User: The target is the core-binding (CB) domain-containing protein from Tautonia plasticadhaerens, possibly just one domain of it.

Target sequence: MLVDLERKAERRKAGFIDGFTEAGRSPILGLMSDYLGDMKLGGRSERHRKDTERLLRIVIRECGFETLASLHATKLDKFLARLTSSARTKNTHRQAILGFANWCVRKGHLEFNPLGD

Starting minibinder sequence: SEKERTRKEALELAELLKEVEKLSKNPKVADDAKYLAEKILEEVPDMGADDLDLFETEAEEIINQ

Predicted complex (target, then binder):
């Protein structure tokens, strides 16, 4: 009990509650909006961006991914297992959320992708 | 069969969304309904009952905007 409180205080002193920690507590939908905006600047079509947004919103809602800290591979796997569509259709959902999480790593919002690669 | 029932319900939902597109006074609702109807029709061949449930939830969100 006491050791856990001391470890939290030490992390704060080290400044480890900076951008990564704060982004991890931010509403994920704002980060999603930034991701989609970067896709537009990168030349992705409107249709592709709408498809990506739809897939992200589904995964976020069904898995309960409210913040970056809530991203969890087991929850994603359980959601995909409920779907009775083909592996291809399931993979489009997985690839959408993986792309977003990898983008968060590139932008410095996450240290690593918690959903794997 | 369950697959045939899912397909029938998906097509009925797509028709409903096309009517929402035509009748809605909110341009965002109309655009979202058009898009979702097109996605349903595109995905019907591979759609399971749980996938249809996701589309139904999305449709309700559009209509209730």
């Amino acid at each position: 009990m006491l050791v856990d409180l001391e470890r939290k205080a030490e992390r704060r002193k080290a400044g480890f509650i900076d951008g990564f920690t704060e982004a991890g507590r931010s509403p994920i939908l704002g980060l999603m909006s930034d991701y989609l905006g970067d896709m537009k600047l990168g030349g992705r079509s409107e249709r592709h961006r709408k498809d990506t947004e739809r897939l992200l919103r589904i995964v976020i809602r069904e898995c309960g991914f409210e913040t970056l800290a809530s991203l969890h591979a087991t929850k994603l796997d359980k959601f995909l297992a409920r779907l009775t569509s083909s592996a291809r259709t399931k993979n489009t959902h997985r690839q959408a959320i993986l792309g977003f999480a990898n983008w968060c790593v590139r932008k410095g919002h996450l240290e690593f992708n918690p959903l794997g690669d | 069969s369950e697959k045939e029932r899912t397909r029938k319900e998906a097509l009925e939902l797509a028709e409903l969304l096309k009517e929402v597109e035509k009748l809605s006074k909110n341009p965002k609702v109309a655009d979202d309904a058009k898009y979702l109807a097109e996605k349903i029709l595109e995905e019907v061949p591979d759609m399971g009952a749980d996938d249809l449930d996701l589309f139904e939830t999305e449709a309700e969100e559009i209509i209730n905007q």

Reply: All structures and binding effects here are inferred by computation rather than measured.

User: In round one, would D51L, D53R and E58D together be a gain or a loss for binding?

Reply: A large predicted loss. Binder D51, in helix 3, rests on target L83 and hydrogen-bonds to S85; leucine gives up both and lies against target T89. Binder position 53 makes no steady contact either way, while D58 keeps a salt bridge to target R54 but stops packing against it. Blame can't yet be divided, and the starting design stays.

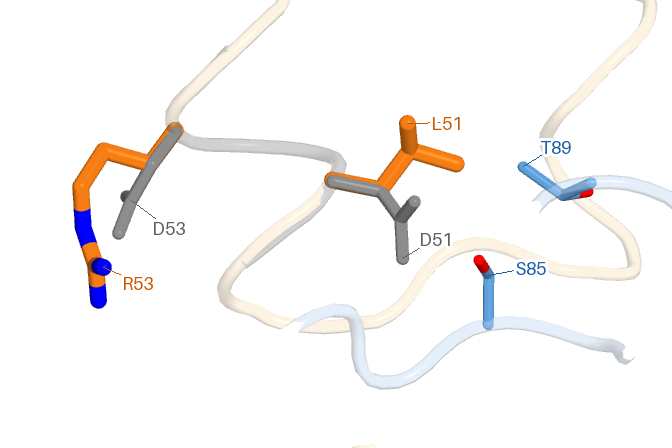
D51L and D53R near target S85 and T89, with old side chains gray, new ones orange and target residues blue. Here and below, any dashes link polar atoms that lie close in one sampled model; the description keeps to bonds found in a majority of the models.

User: Is the version with E58D alone a better binder than the best design so far?

Reply: No, it's predicted to be poorer. Binder E58, in helix 3, both lies along target R54 and pairs with its charge. Aspartate, one carbon shorter, bridges to target R54 and R61 but loses the packing, which seems to matter more than an extra charge pair.

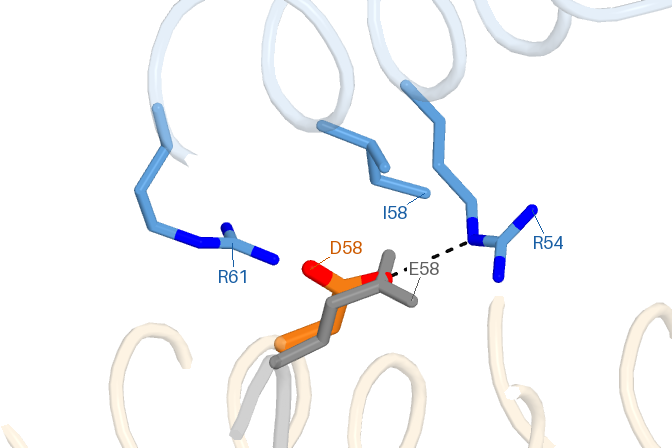
E58D with target R54, I58 and R61.

User: Does G48E bind the target better or worse?

Reply: Much worse, by prediction. Binder G48, in the loop before helix 3, only grazes target T84, and glutamate adds little. Meanwhile binder D46 loses its hydrogen bonds to target S86, and D31 replaces D32 as the partner of target K50. The loop may need glycine's flexibility to seat itself.

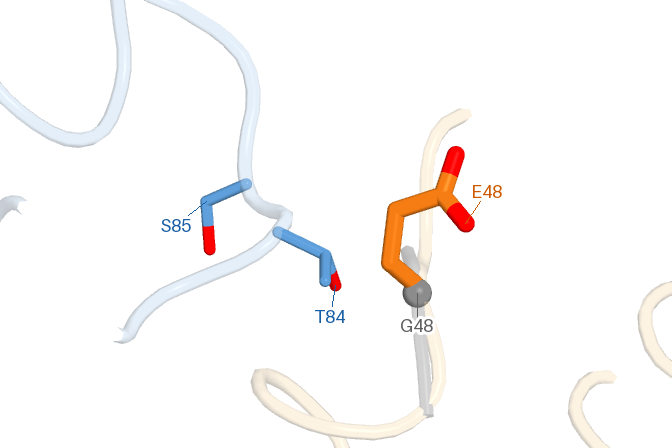
G48E beside target T84 and S85.

User: For A49D, D51Y and L54S together, which way does binding move?

Reply: Sharply downward in the prediction, with no reliable placement of the binder. All three lie in helix 3, where A49 brushes target T84, D51 bonds to target S85, and L54 nestles against target I58, E62 and F79. Serine would strip away that largely hydrophobic contact, though any of the three could be responsible.

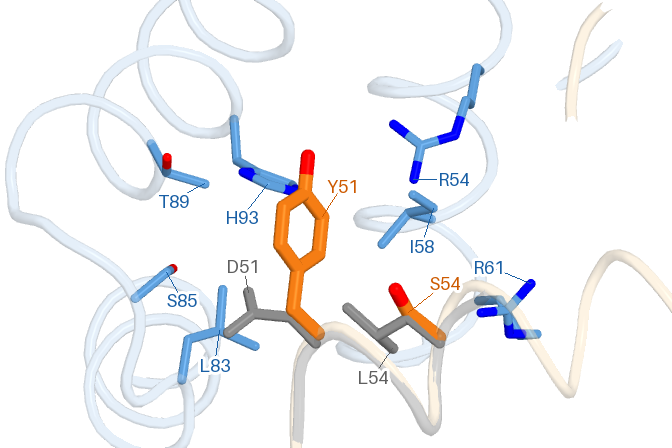
D51Y and L54S laid onto the earlier pose, near target I58, L83, S85 and T89.

User: Does E58A push affinity up or down?

Reply: Far down, as modelled, and the complex no longer has a dependable arrangement. Alanine offers target R54 neither a negative charge nor a long side chain to lie against, so it probably forfeits both jobs of binder E58.

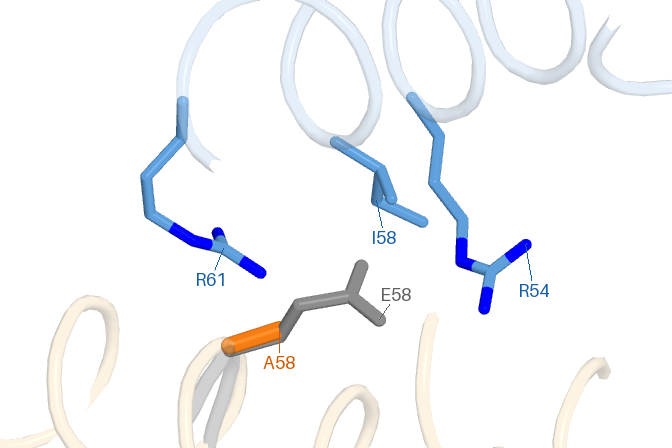
E58A laid onto the earlier pose, with target R54, I58 and R61.

User: What happens to binding with Y35F, T57V and E58R?

Reply: It is predicted to fall steeply, leaving the binder's position uncertain. Binder Y35, in helix 2, lies across target R47, K50 and R54 and hydrogen-bonds to target D51; phenylalanine lacks the hydroxyl for that bond. Binder T57 only skims target R61. Arginine at 58 would face target R54 with a like charge, a plausible but unisolated cause.

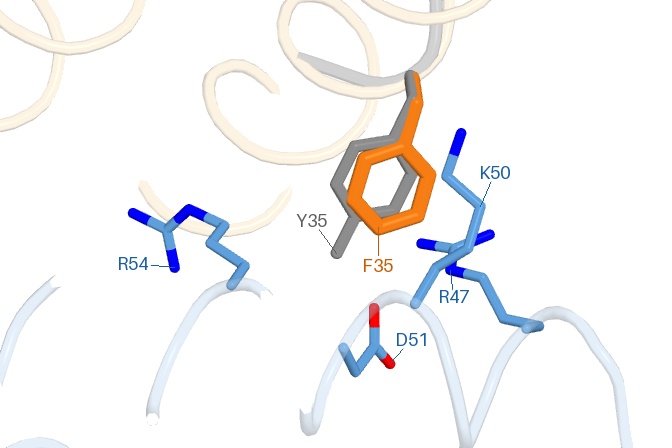
Y35F laid onto the earlier pose, with target R47, K50, D51 and R54.

User: Would D32Y, A49G and E58Q be a gain or a loss?

Reply: A large computed loss. Binder D32, in helix 2, surrenders its salt bridge with target K50, which D31 picks up, and the tyrosine hardly reaches target R54. Position 49 still just brushes target T84. Binder Q58 packs against target R54 and I58 but has no charge, hinting that length alone is insufficient, though the other mutations cloud this.

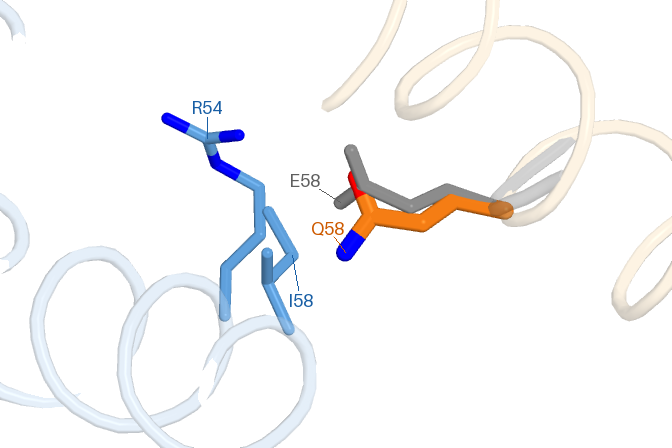
E58Q with target R54 and I58.

User: Is the D46N version a better binder than the best design so far?

Reply: No, it's expected to be far poorer. Binder D46, in the loop, hydrogen-bonds to target S86, including its backbone, and to T89. Neutral asparagine makes only glancing contact with target S85 and R88, and binder D50 also comes away from target R82 and L83. The negative charge may help hold this whole region in place.

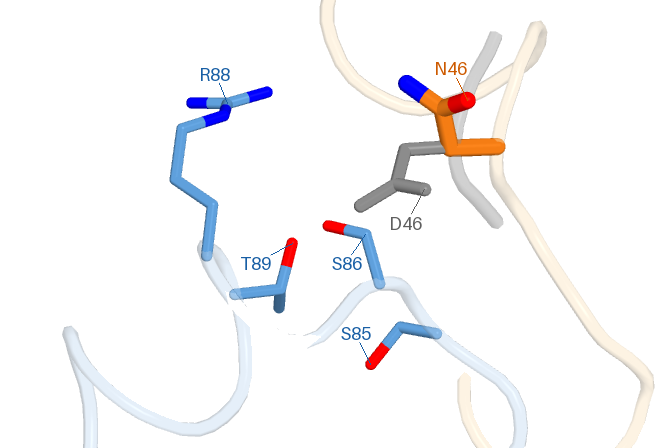
D46N with target S85, S86, R88 and T89.

User: I'm deciding whether to order the variant with D50E, D51L and D53R. Does it bind better or worse?

Reply: Better; predicted binding improves, and this becomes the best design so far. Binder E50 keeps aspartate's packing on target R82 and L83 and adds a salt bridge to R82. Binder R53 now pairs with target E62, and E43 gains a hydrogen bond to target T89, while L51 gives up the bonds to target S85.

The new pairs apparently outweigh the like charges nearby, binder E50 with target E62 and binder R53 with target R82. D51L and D53R also appear in round one, so their effect seems to depend on their company, and no single mutation earns the credit.

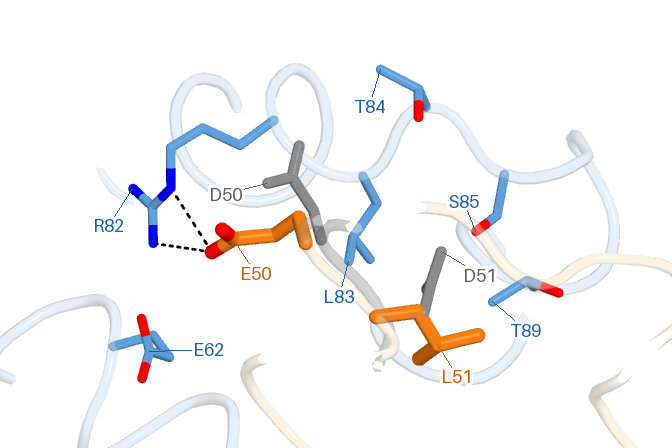
D50E and D51L with target E62, R82, L83, T84, S85 and T89.

User: On this new design, which direction does E58D take binding?

Reply: Steeply downward by prediction, with no trustworthy binding arrangement. Binder E58 now packs against target I58 as well as R54, keeping its salt bridge. Aspartate is probably too short to do all of that.

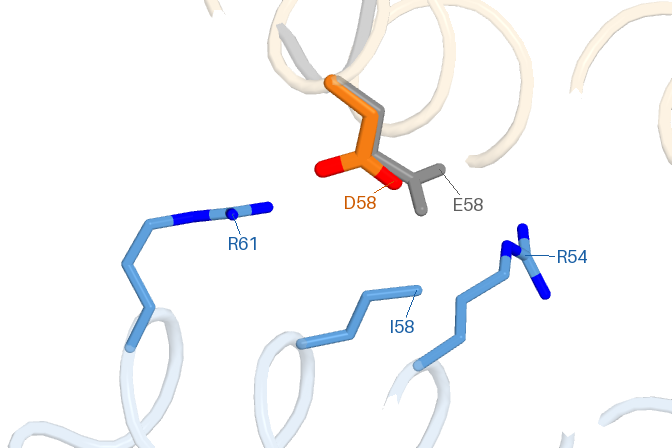
E58D laid onto the earlier pose, with target R54, I58 and R61.

User: Do D31E, G48E and E58D together push affinity up or down?

Reply: Well down, in the model, which cannot place the binder with confidence. Binder D31, in helix 2, only grazes target K50, and G48 has no steady contact. E58D alone already causes such a drop, so this says little about the other two beyond their failure to rescue it.

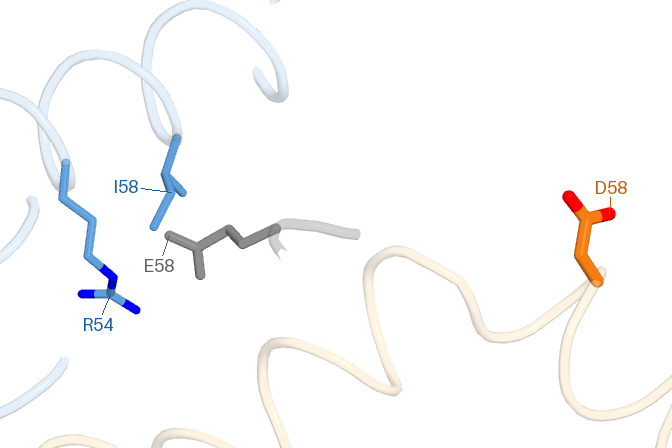
E58D laid onto the earlier pose, with target R54 and I58.

User: What happens to binding in the L16F variant?

Reply: It is expected to drop a long way. Binder L16, in helix 1, makes no steady target contact. Phenylalanine reaches target I58 and H93, but the binder shifts: E43 loses target T89, E58 leaves target I58, and E61 loses its salt bridge with target R61. The ring seems to win its contacts by displacing more useful ones.

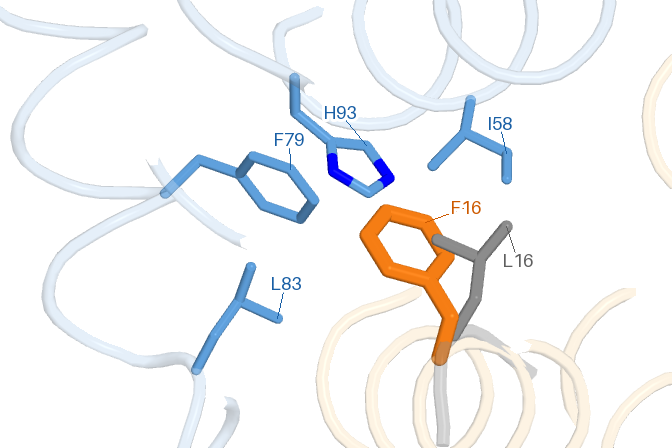
L16F with target I58, F79, L83 and H93.

User: Would Y35H, E43Y and F55I be a gain or a loss?

Reply: A large predicted loss, with the binder docking differently. Binder H35 keeps contact with target R47 and D51 but loses K50 and R54. Binder Y43, in helix 2, trades the hydrogen bond to target T89 for packing on target R54 and I58. In helix 3, I55 only skims target R54, where phenylalanine sat snugly. Losing two large rings around that arginine may contribute, but the effects can't be separated.

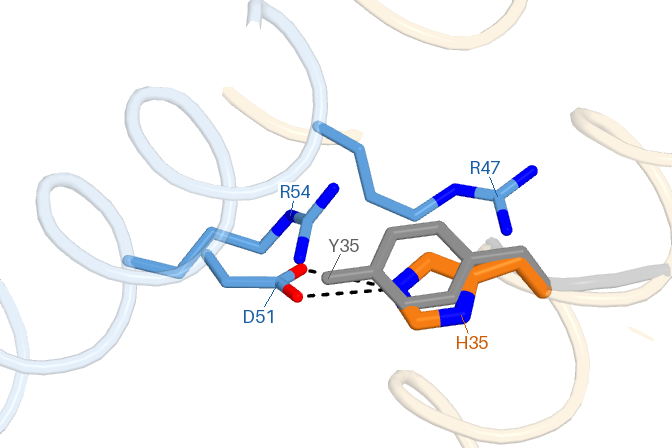
Y35H with target R47, D51 and R54.

User: Is the D46E version a better binder than the best design so far?

Reply: Yes, it's predicted to be better, and D46E is carried forward. Binder D46 packs against target S86 and hydrogen-bonds to it; glutamate keeps only the packing, so the contacts don't explain the gain. Taken with D46N, it suggests that negative charge matters more here than that particular bond.

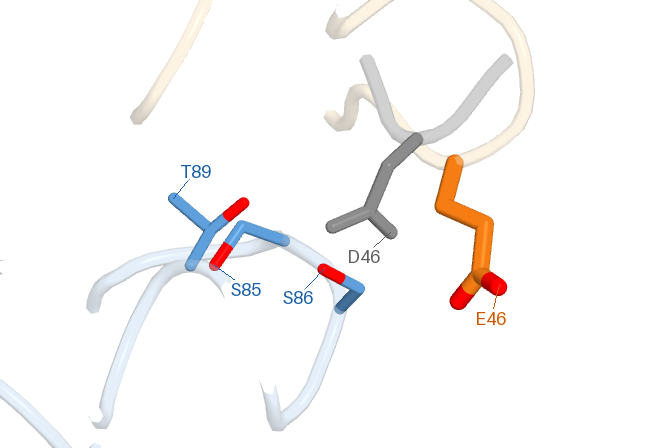
D46E with target S85, S86 and T89.

User: With E46 in place, does E58D bind better or worse?

Reply: Much worse; computed binding drops and no clear docking remains. Binder E58 still packs on target R54 and I58 and pairs with R54, and the altered loop apparently cannot compensate for shortening it.

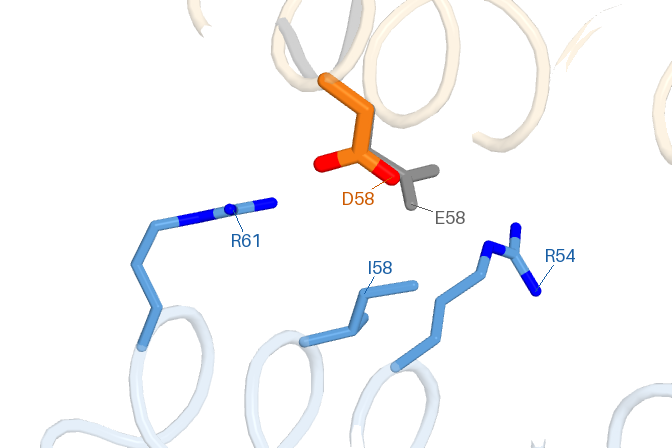
E58D laid onto the earlier pose, with target R54, I58 and R61.

User: For Y35Q, G48T and L54Y, which way does binding move?

Reply: Far downward in the prediction, with the binder's placement unresolved. Glutamine removes the ring that binder Y35 lays across target R47, K50 and R54. Binder G48 now shares a backbone hydrogen bond with target T84, which branched threonine could distort. Tyrosine may be too bulky where binder L54 meets target E62 and F79. Any of these could explain the drop.

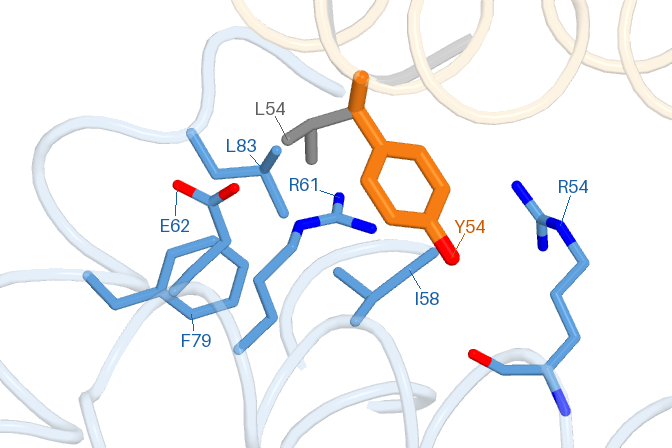
L54Y laid onto the earlier pose, near target I58, E62, F79 and L83.

User: Does E43M push affinity up or down?

Reply: Strongly down, as computed, and the binder finds no convincing position. Binder E43 packs against target T89 and hydrogen-bonds to it. Methionine has similar reach but is a poor partner for a hydroxyl, so the polar tip probably matters.

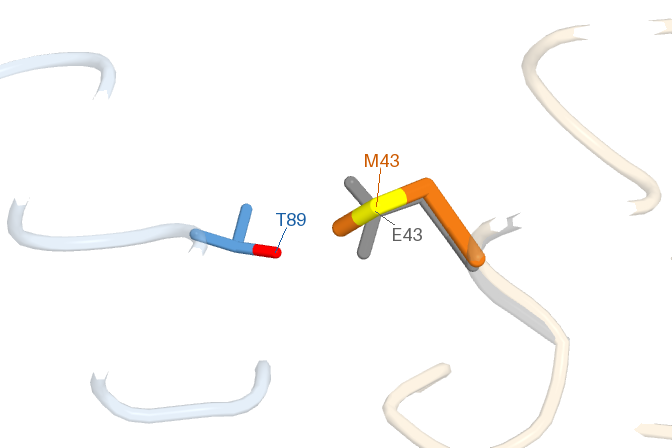
E43M laid onto the earlier pose, with target T89.

User: What happens to binding with F55D?

Reply: It is predicted to fall sharply, with no reliable complex. Binder F55 rests against target R54, and aromatic rings suit arginine's flat, charged end. Aspartate offers an opposite charge but little surface, which suggests this position needs to supply packing.

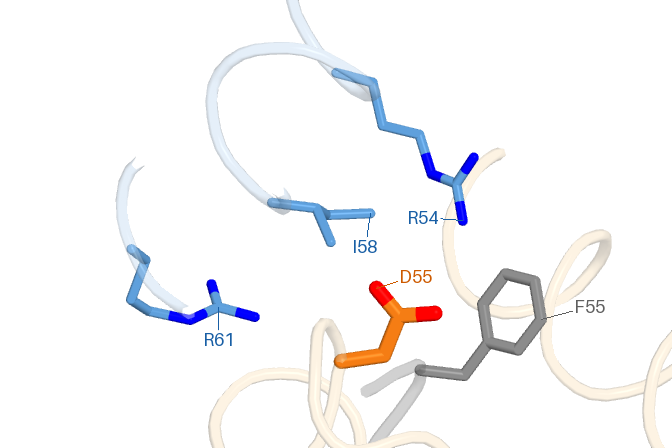
F55D laid onto the earlier pose, with target R54, I58 and R61.

User: Would E58M be a gain or a loss?

Reply: A large modelled loss, leaving the docking in doubt. Methionine could in principle pack against target R54 and I58, as binder E58 does, but it cannot form the salt bridge. Alongside the aspartate and alanine results, this implies that both length and negative charge are needed.

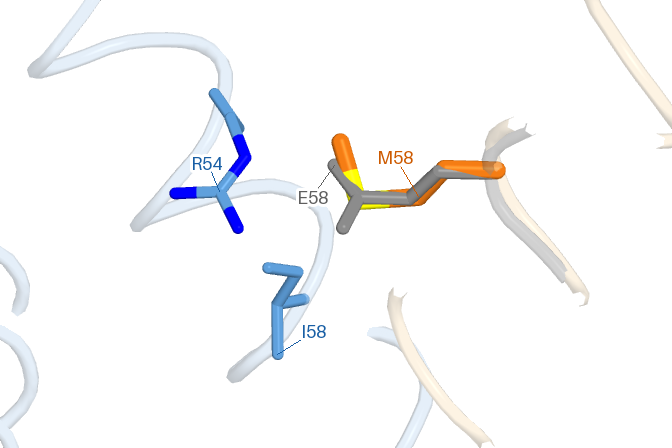
E58M laid onto the earlier pose, with target R54 and I58.

User: Which design comes out best overall?

Reply: The one carrying D46E, D50E, D51L and D53R. It is predicted to bind far better than the start, with a confidently modelled interface.

Final sequence: SEKERTRKEALELAELLKEVEKLSKNPKVADDAKYLAEKILEEVPEMGAELLRLFETEAEEIINQ

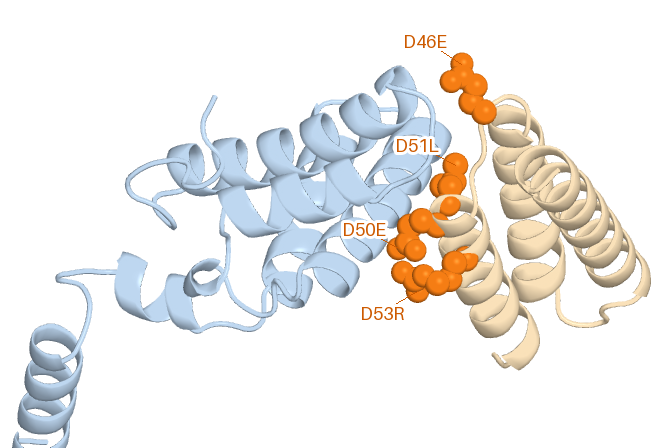
The final complex, target pale blue and binder pale orange, with side chains that differ from the start as orange spheres.

User: What does this target want from a binder?

Reply: The predictions favor acidic side chains facing its basic helical surface, combined with close packing around target R54. That arginine is met by binder Y35, F55 and E58: two aromatic rings and a glutamate for which no tested replacement works. Binder D32, E38 and E61 pair with target K50, R47 and R61, while Y35 and K39 engage target D51.

Near the target's loop, they favor a hydrogen-bonding glutamate at binder 43 for target T89, an acid at 46, preferably glutamate, beside target S86, and glycine at 48 against target T84. Binder E50, L51 and R53 are favored as a set, meeting target R82, L83 and E62, with L54 supplying hydrophobic contact to target F79.

They disfavor shortening or neutralizing binder E58, removing the charge at 43 or 46, replacing the ring at 55 with a small acid, and adding bulk at 16 or 48. A new contact seems to help only when the binder stays seated on the ones it already has.